# Side-chain chemistry of a minibinder against a contractile injection system tube protein

An arginine on a target loop, directly before a strand tyrosine, was the most distinctive residue of this site: the starting binder met it with a hydrogen bond, a salt bridge and nonpolar packing at once. The target was the contractile injection system tube protein N-terminal domain-containing protein of Balnearium lithotrophicum, and the binder was a helical minibinder of 91 residues. All structures and effects on binding were computed, and none was tested by experiment.

Target sequence: MLIDLTTKEYLSFEIEGRMLQPSDLIERKSANYNDVEVIGNSAPVPVFSASSLRSISFSLTFYGRGDEVEKKINFLKSLTYPAKSGNVLTTPPDVKLIWGNTFNCTGNVRDVEVQYGDVWDIRRGLPRYATVSIEFAVHEDRISAYDVRK

Starting binder: SYIRMAERIYKIFDREAKRIFFREMRKARGSQKERMRVLKLYLNTLNELDNVYEDKKEKIEKGMPGEELLIKELFIYLYQILQKFIHLLHQ

A model of the two together, with the target as the first chain:
Amino acid sequence: MLIDLTTKEYLSFEIEGRMLQPSDLIERKSANYNDVEVIGNSAPVPVFSASSLRSISFSLTFYGRGDEVEKKINFLKSLTYPAKSGNVLTTPPDVKLIWGNTFNCTGNVRDVEVQYGDVWDIRRGLPRYATVSIEFAVHEDRISAYDVRK
Amino acid sequence: SYIRMAERIYKIFDREAKRIFFREMRKARGSQKERMRVLKLYLNTLNELDNVYEDKKEKIEKGMPGEELLIKELFIYLYQILQKFIHLLHQ
């Protein structure tokens, strides 16, 4: 499930509904070092700067009738657009990602890629299915190696 | 009315296509390639059912003669589309 925490609108992951099981699930975390050249040393000294943001990437495939697919695409795309607070545009909304017991985290959608399917409702000019690839950056604060190992 | 009869016939075939689709999707559990194949066959079948239904419905609404024949053709064409779907699933 993806929840826009500004509007409280959501998209549910349904296995037997109008959505196929999410696929191509990739989780990534990196440690960043700056290599510092020191006069007299035969090699640079690696200096830790920060861990990268933890990212979660996956694809969602949905199908339907009328504008059902288009509406879901538009919801997901909207998560990369500035949120509106009164008359002011802010950063894109914070998003809650809930996926069984594996993910229950808050973050931002960093990338949305839409691959329109090859089956169309010709009378309406609307897609019958599409696959959307999502990159989600997790908000983490002061997480240690001990916390990960628990 | 013939419009209402056409709608009833369409709903029978739509419902049966959906039943077959969900059955085959459950059998394809564990293979994303097979689930995509079944999905595409189903969505193409829906397009064919809808095209025949809307075509026959428009002719009946315009008051074209031979409404009984239009209903018979509707049933035959939707049945053939459904049988094609079943056949393609089992390839």
């Amino acid at each position: 499930m993806l929840i826009d925490l500004t509007t409280k609108e959501y998209l549910s992951f349904e296995i037997e509904g109008r959505m196929l099981q999410p696929s191509d699930l990739i989780e990534r975390k990196s440690a960043n070092y700056n290599d510092v050249e020191v006069i007299g040393n035969s090699a640079p000294v690696p200096v830790f700067s920060a861990s990268s943001l933890r990212s979660i990437s996956f694809s969602l495939t949905f199908y339907g009738r009328g504008d059902e697919v288009e509406k879901k695409i538009n919801f997901l795309k909207s998560l990369t657009y500035p949120a509106k607070s009164g008359n002011v545009l802010t950063t894109p909304p914070d998003v809650k990602l809930i996926w069984g017991n594996t993910f229950n985290c808050t973050g931002n959608v960093r990338d949305v890629e839409v691959q329109y399917g090859d089956v169309w409702d010709i009378r309406r000019g609307l897609p019958r299915y599409a696959t959307v690839s999502i990159e989600f950056a997790v908000h983490e604060d002061r997480i240690s190696a001990y916390d990960v190992r628990k | 009315s013939y419009i209402r009869m056409a709608e009833r016939i369409y709903k029978i075939f739509d419902r049966e296509a959906k039943r077959i689709f969900f059955r085959e999707m459950r059998k394809a559990r564990g293979s994303q390639k097979e689930r995509m194949r079944v999905l595409k066959l189903y969505l193409n079948t829906l397009n064919e059912l809808d095209n025949v239904y809307e075509d026959k419905k428009e002719k009946i609404e315009k008051g074209m003669p031979g409404e009984e024949l239009l209903i018979k053709e509707l049933f035959i064409y939707l049945y053939q589309i459904l049988q094609k779907f079943i056949h393609l699933l089992h390839q």

That arginine, target R128, lay against L43, N47 and D50 of binder helix 2. The same helix covered target Y63, V119 and Y129 and formed salt bridges to target D118 and R123. From helix 1, binder Y10 and D14 engaged target R65, while F21 rested on target Y63.

## 1. Y10->L and M36->Y

The mutations Y10->L and M36->Y gave a predicted loss against the starting design, which was retained. Binder Y10 had hydrogen-bonded to target R65, and M36 had packed against target Y129. Leucine cannot make that bond, and a rigid ring may fit poorly where flexible methionine sat, but the variant could not be placed reliably and neither mutation was isolated.

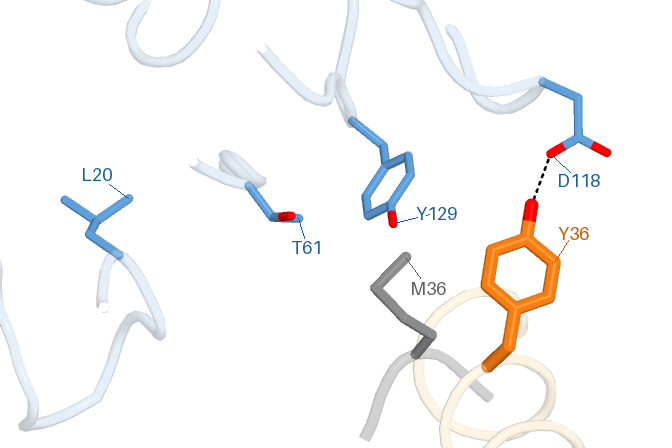
M36->Y near target L20, T61, D118 and Y129, with the old side chain in gray, the new in orange and target residues in blue. The close-ups each come from a single predicted structure, whose polar contacts are dashed; the description keeps to bonds found in a majority of the models.

## 2. N44->K and D50->E

With N44->K and D50->E, the design ranked higher and became the best design so far. Binder position 44 lay against target V119 before and after. Whereas D50 had paired only with target R128, E50 formed salt bridges to target R65, R124 and R128. Glutamate's extra methylene plausibly brought the whole arginine cluster within reach, offsetting the nearby negative charge of target D121, although K44 may also have contributed.

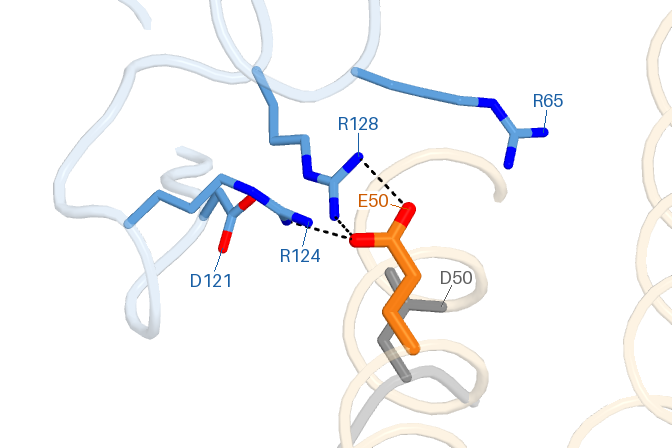
D50->E among target R65, D121, R124 and R128.

## 3. Q32->G, R35->N and L39->Y

Combining Q32->G, R35->N and L39->Y produced a large predicted loss, and all three were dropped. Only binder L39 had been firmly engaged, against target Y63; Q32 had grazed target L20, and R35 had no stable partner. No dependable binding mode emerged. Tyrosine may have crowded the interface, or glycine and asparagine, both poor helix formers, may have weakened helix 2.

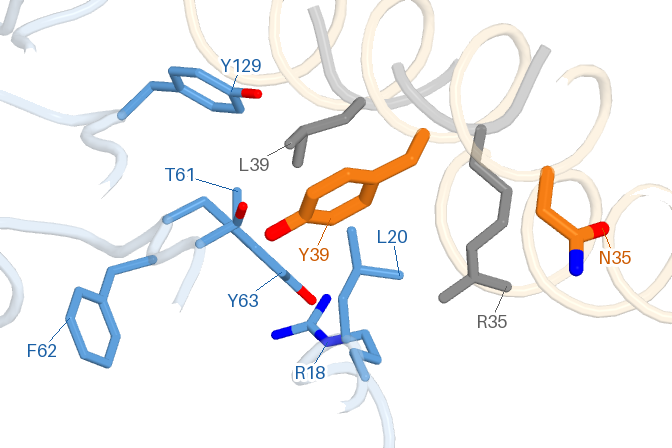
L39->Y and R35->N with target R18, L20, T61, F62, Y63 and Y129.

## 4. F21->M, F22->M and N47->S

The variant carrying F21->M, F22->M and N47->S ranked far lower and was discarded. Binder F21 and F22 had rested on target Y63 and G17, respectively, while N47 had hydrogen-bonded to target R128 and the backbone of W120. The new complex was too uncertain to interpret. Serine was probably too short to make both bonds, and losing two aromatic faces may have added to the cost.

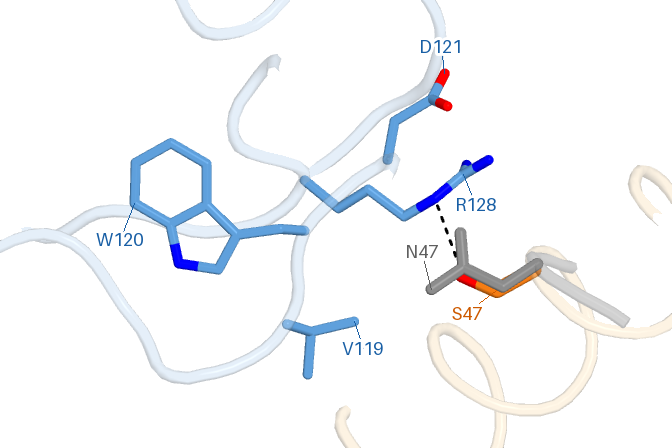
N47->S beside target V119, W120, D121 and R128.

## 5. F21->Y and N47->D

The predicted effect of F21->Y with N47->D was strongly negative, so neither was kept. No reliable arrangement of the chains was found. Aspartate lacks the amide with which binder N47 could donate a hydrogen bond to the target W120 backbone, and it would add negative charge near target D121. The new hydroxyl at binder position 21, beside target Y63, offered another possible explanation.

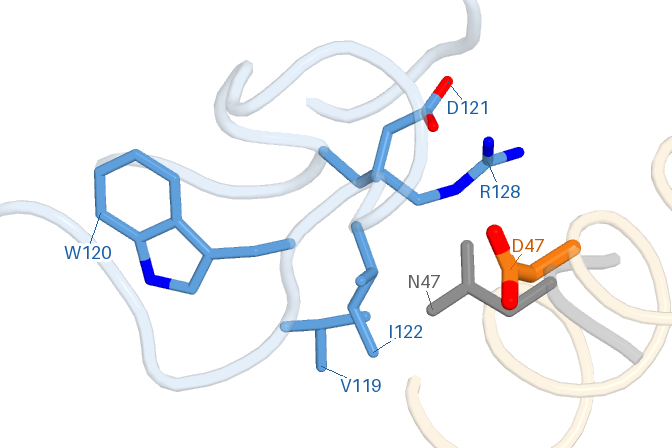
N47->D with target V119, W120, D121, I122 and R128.

## 6. Q32->R

On its own, Q32->R left the ranking essentially unchanged and was not adopted. Binder Q32 had only brushed target L20, whereas arginine hydrogen-bonded to target S23. Elsewhere, binder Y10 lost its hydrogen bond to target R65, so the two changes may have offset each other.

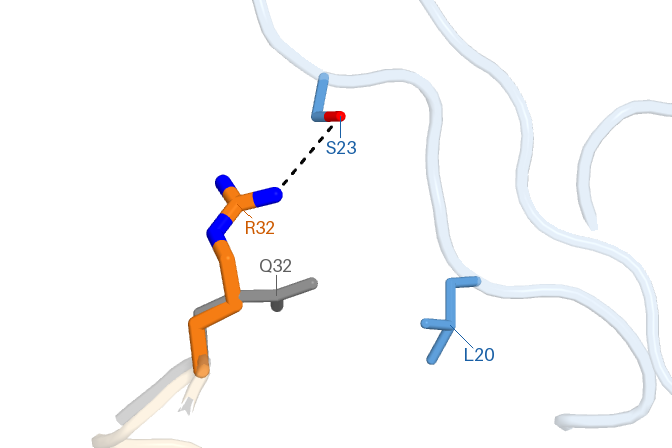
Q32->R near target L20 and S23.

## 7. D14->K and L43->F

A large predicted loss followed D14->K and L43->F, and the step 2 design stood. Binder D14 had formed a salt bridge with target R65, and L43 had nestled among target Y63, V119, R128 and Y129. The variant had no trustworthy placement. Lysine would be expected to repel the arginine, and phenylalanine might overfill the space that held leucine; either could have been responsible.

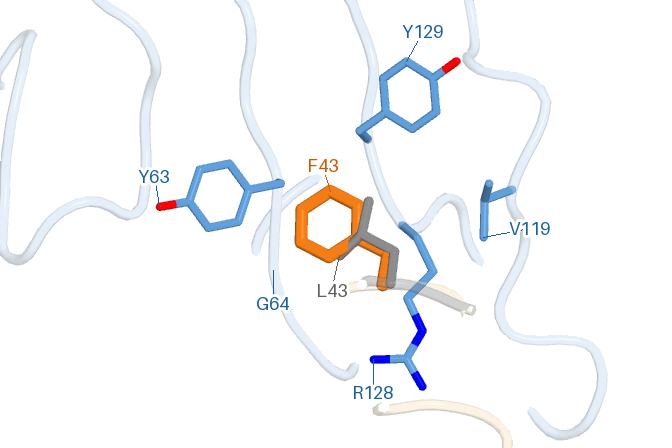
L43->F laid onto the earlier design's pose, with target Y63, G64, V119, R128 and Y129.

## 8. M36->Q and E54->T

After M36->Q and E54->T, the design ranked far lower and was set aside. Binder position 54 still packed against target R123, but Q36 scarcely reached target Y129, which methionine had covered. Binder K40 also lost that ring, while Y10 and F22 lost contacts with target R65 and G17. New packing appeared, including binder M25 on target M19 and L39 on target Y129. A polar amide may have suited the aromatic surface poorly, though this step did not isolate it.

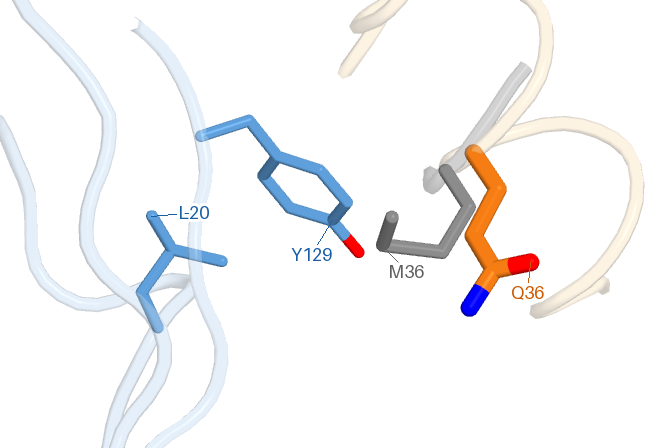
M36->Q next to target L20 and Y129.

## 9. R35->Q, L43->I and L46->A

Together, R35->Q, L43->I and L46->A had a negative predicted effect and were not carried forward. Binder position 35 remained unengaged, and I43 retained leucine's partners. Alanine, however, gave up the packing of L46 against target R65 and only skimmed target R128. Binder M36 also lost target Y129, and K40 lost its salt bridge to target D118, suggesting that the reshaped side chains altered how helix 2 sat.

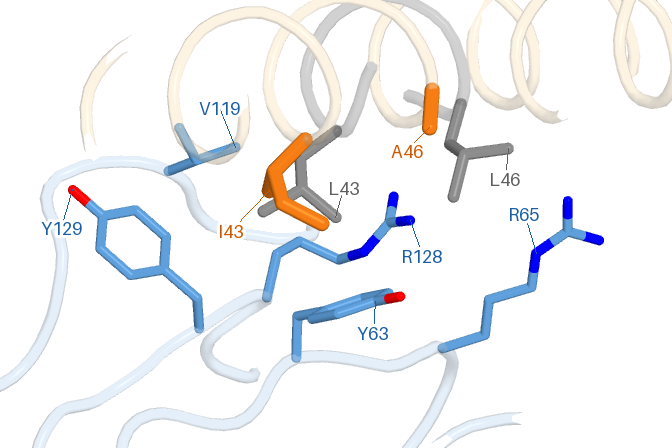
L43->I and L46->A among target Y63, R65, V119, R128 and Y129.

## 10. K18->E, Q32->R and L78->H

The mutations K18->E, Q32->R and L78->H brought a predicted gain, and all three were kept. Binder K18 had sat near the like charge of target R18, whereas E18 lightly touched target R18 and R65. Binder R32 hydrogen-bonded to target T61, position 78 on helix 3 still made no lasting contact, and Y10 and F22 lost interactions with target R65 and G17. Since Q32->R alone had been neutral, relief of charge repulsion was a plausible, unproven explanation.

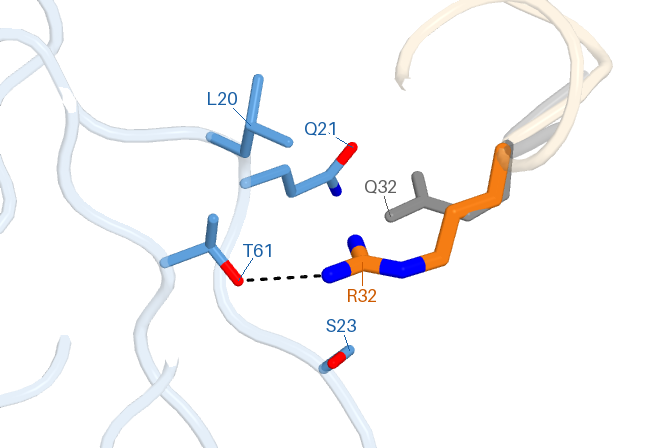
Q32->R with target L20, Q21, S23 and T61.

## 11. E18->K and E50->D

Restoring two original residues through E18->K and E50->D gave a predicted loss, so both glutamates stayed. Binder K18 found no stable partner, and D50 paired with target R65 and R128 but not R124. Binder Y10 regained a hydrogen bond to target R65 as Y42 lost one. The result fitted a preference for long acidic side chains near these arginines, without separating the two positions.

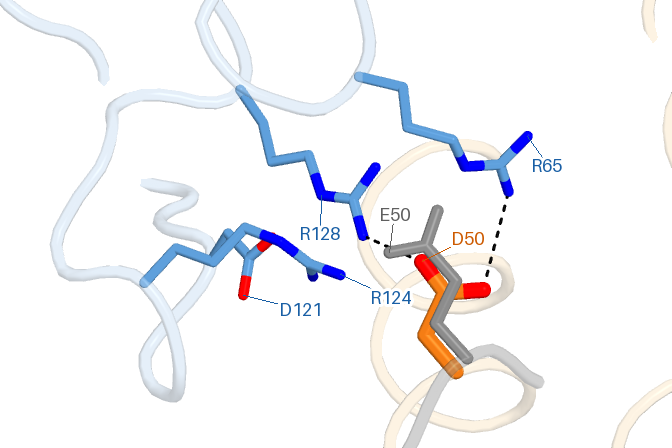
E50->D among target R65, D121, R124 and R128.

## 12. Y10->F

The single mutation Y10->F made no appreciable difference to the ranking, and tyrosine was retained. Both rings made only glancing contact with target R65, so the binder's hydroxyl appeared dispensable in this background.

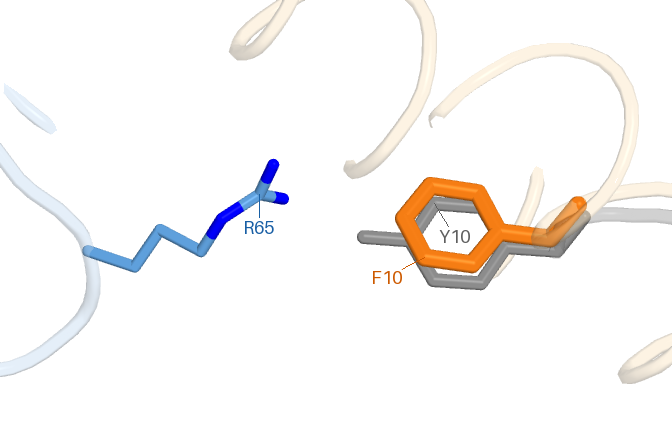
Y10->F beside target R65.

## 13. R35->Q

With R35->Q alone, the variant ranked higher and became the best design so far. Binder R35 had grazed target L20, and glutamine made no persistent contact. Nearby, binder R32 exchanged its bond to target T61 for packing on target L20 and a hydrogen bond to the target Q21 backbone, while binder N51 left target R123. The benefit therefore seemed indirect: removing a positive charge one helical turn away may have let R32 settle differently.

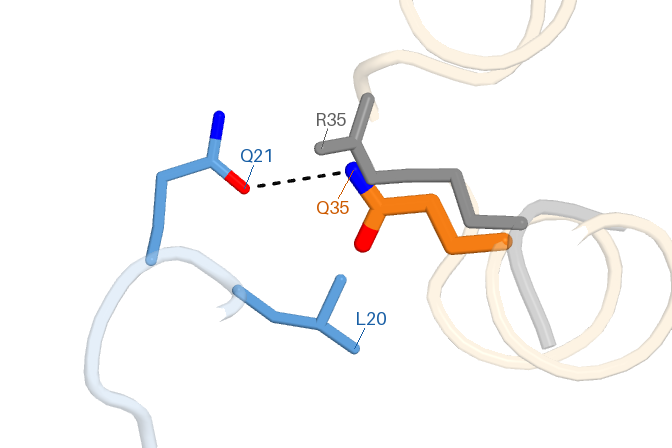
R35->Q near target L20 and Q21.

## 14. D14->E, R32->K and L46->Q

For D14->E, R32->K and L46->Q the predicted effect was negative, and none was adopted. Binder E14 preserved the salt bridge to target R65. K32 left target L20 and Q21 for a hydrogen bond to target S23 and a salt bridge to D24. Binder position 46 shifted from target R65 to R128, while E50 lost its bridge to that arginine. Glutamine may have competed with E50, or lysine's new polar contacts may have been worth less than those they replaced.

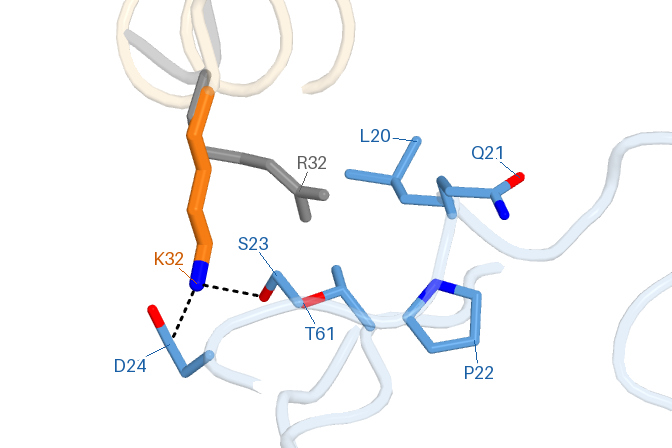
R32->K with target L20, Q21, P22, S23, D24 and T61.

## 15. R32->N and L46->I

The design with R32->N and L46->I ranked lower and was dropped. Binder N32 merely brushed target S23, giving up arginine's contacts with target L20 and Q21. I46 packed against both target R65 and R128, while binder L39 gained target L20 and K40 lost target V119. As in step 14, replacing R32 was a plausible cause, but position 46 had changed both times.

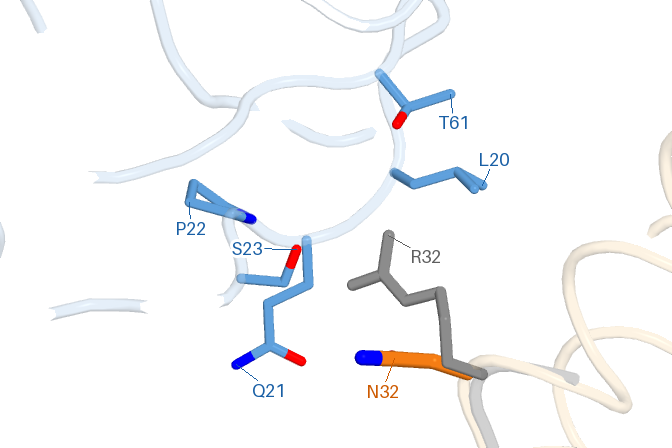
R32->N near target L20, Q21, P22, S23 and T61.

## 16. Y10->F and E50->K

Pairing Y10->F with E50->K led to a large predicted loss, leaving the best design so far unchanged. The variant could not be positioned with confidence. Because Y10->F had been neutral in step 12, the charge reversal was the likely cause: it put a positive side chain where binder E50 had bridged target R65, R124 and R128.

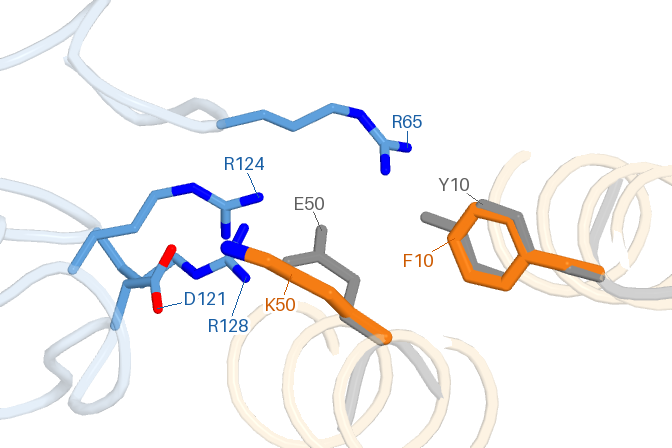
E50->K and Y10->F laid onto the earlier design's pose, with target R65, D121, R124 and R128.

## 17. K44->Q and F75->Y

The predicted effect of K44->Q and F75->Y was neutral, and neither was kept. Binder Q44 packed against target V119, as lysine and asparagine had, suggesting that this contact needed no charge. Position 75 on binder helix 3 had no regular target partner with either ring.

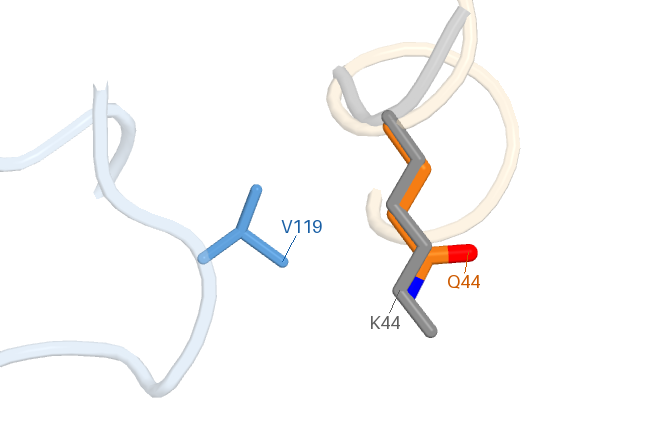
K44->Q beside target V119.

## What the predictions favored

The best design overall came from step 13. It carried K18->E, Q32->R, R35->Q, N44->K, D50->E and L78->H, ranked far higher than the start, and had a confidently predicted interface.

Final binder: SYIRMAERIYKIFDREAERIFFREMRKARGSRKEQMRVLKLYLKTLNELENVYEDKKEKIEKGMPGEELLIKELFIYHYQILQKFIHLLHQ

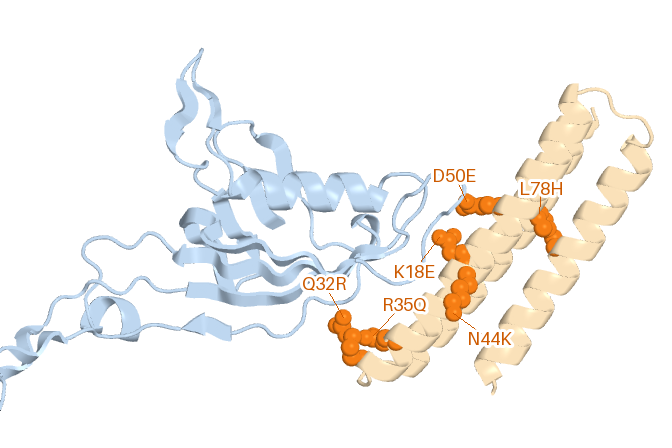
The final complex, with the target in pale blue, the binder in pale orange and side chains differing from the start as orange spheres.

The predictions favored a nonpolar center, with binder F21 and L39 on target Y63, M36 on target Y129, and L43 between both rings and target V119. Beside it, they favored asparagine at binder position 47, bonded to target R128 and the W120 backbone, and leucine at 46 against target R65.

Around this center, the preferred designs complemented the target's charges. Binder E50 reached target R65, R124 and R128, while binder D14, E58 and K40 paired with target R65, R123 and D118, respectively. Binder Y42 added a hydrogen bond to target R65. At the edge, binder R32 met target L20 and Q21 once position 35 was glutamine. Binder positions 10, 44 and 75 tolerated conservative changes.

Variants with new aromatic rings at binder positions 36, 39 or 43, a polar residue at 36, or replacements for F21, L46 or N47 all ranked lower, although each carried other mutations too. The predictions likewise argued against positive charge facing the target's arginines, at binder positions 14 and 18 and most clearly at 50.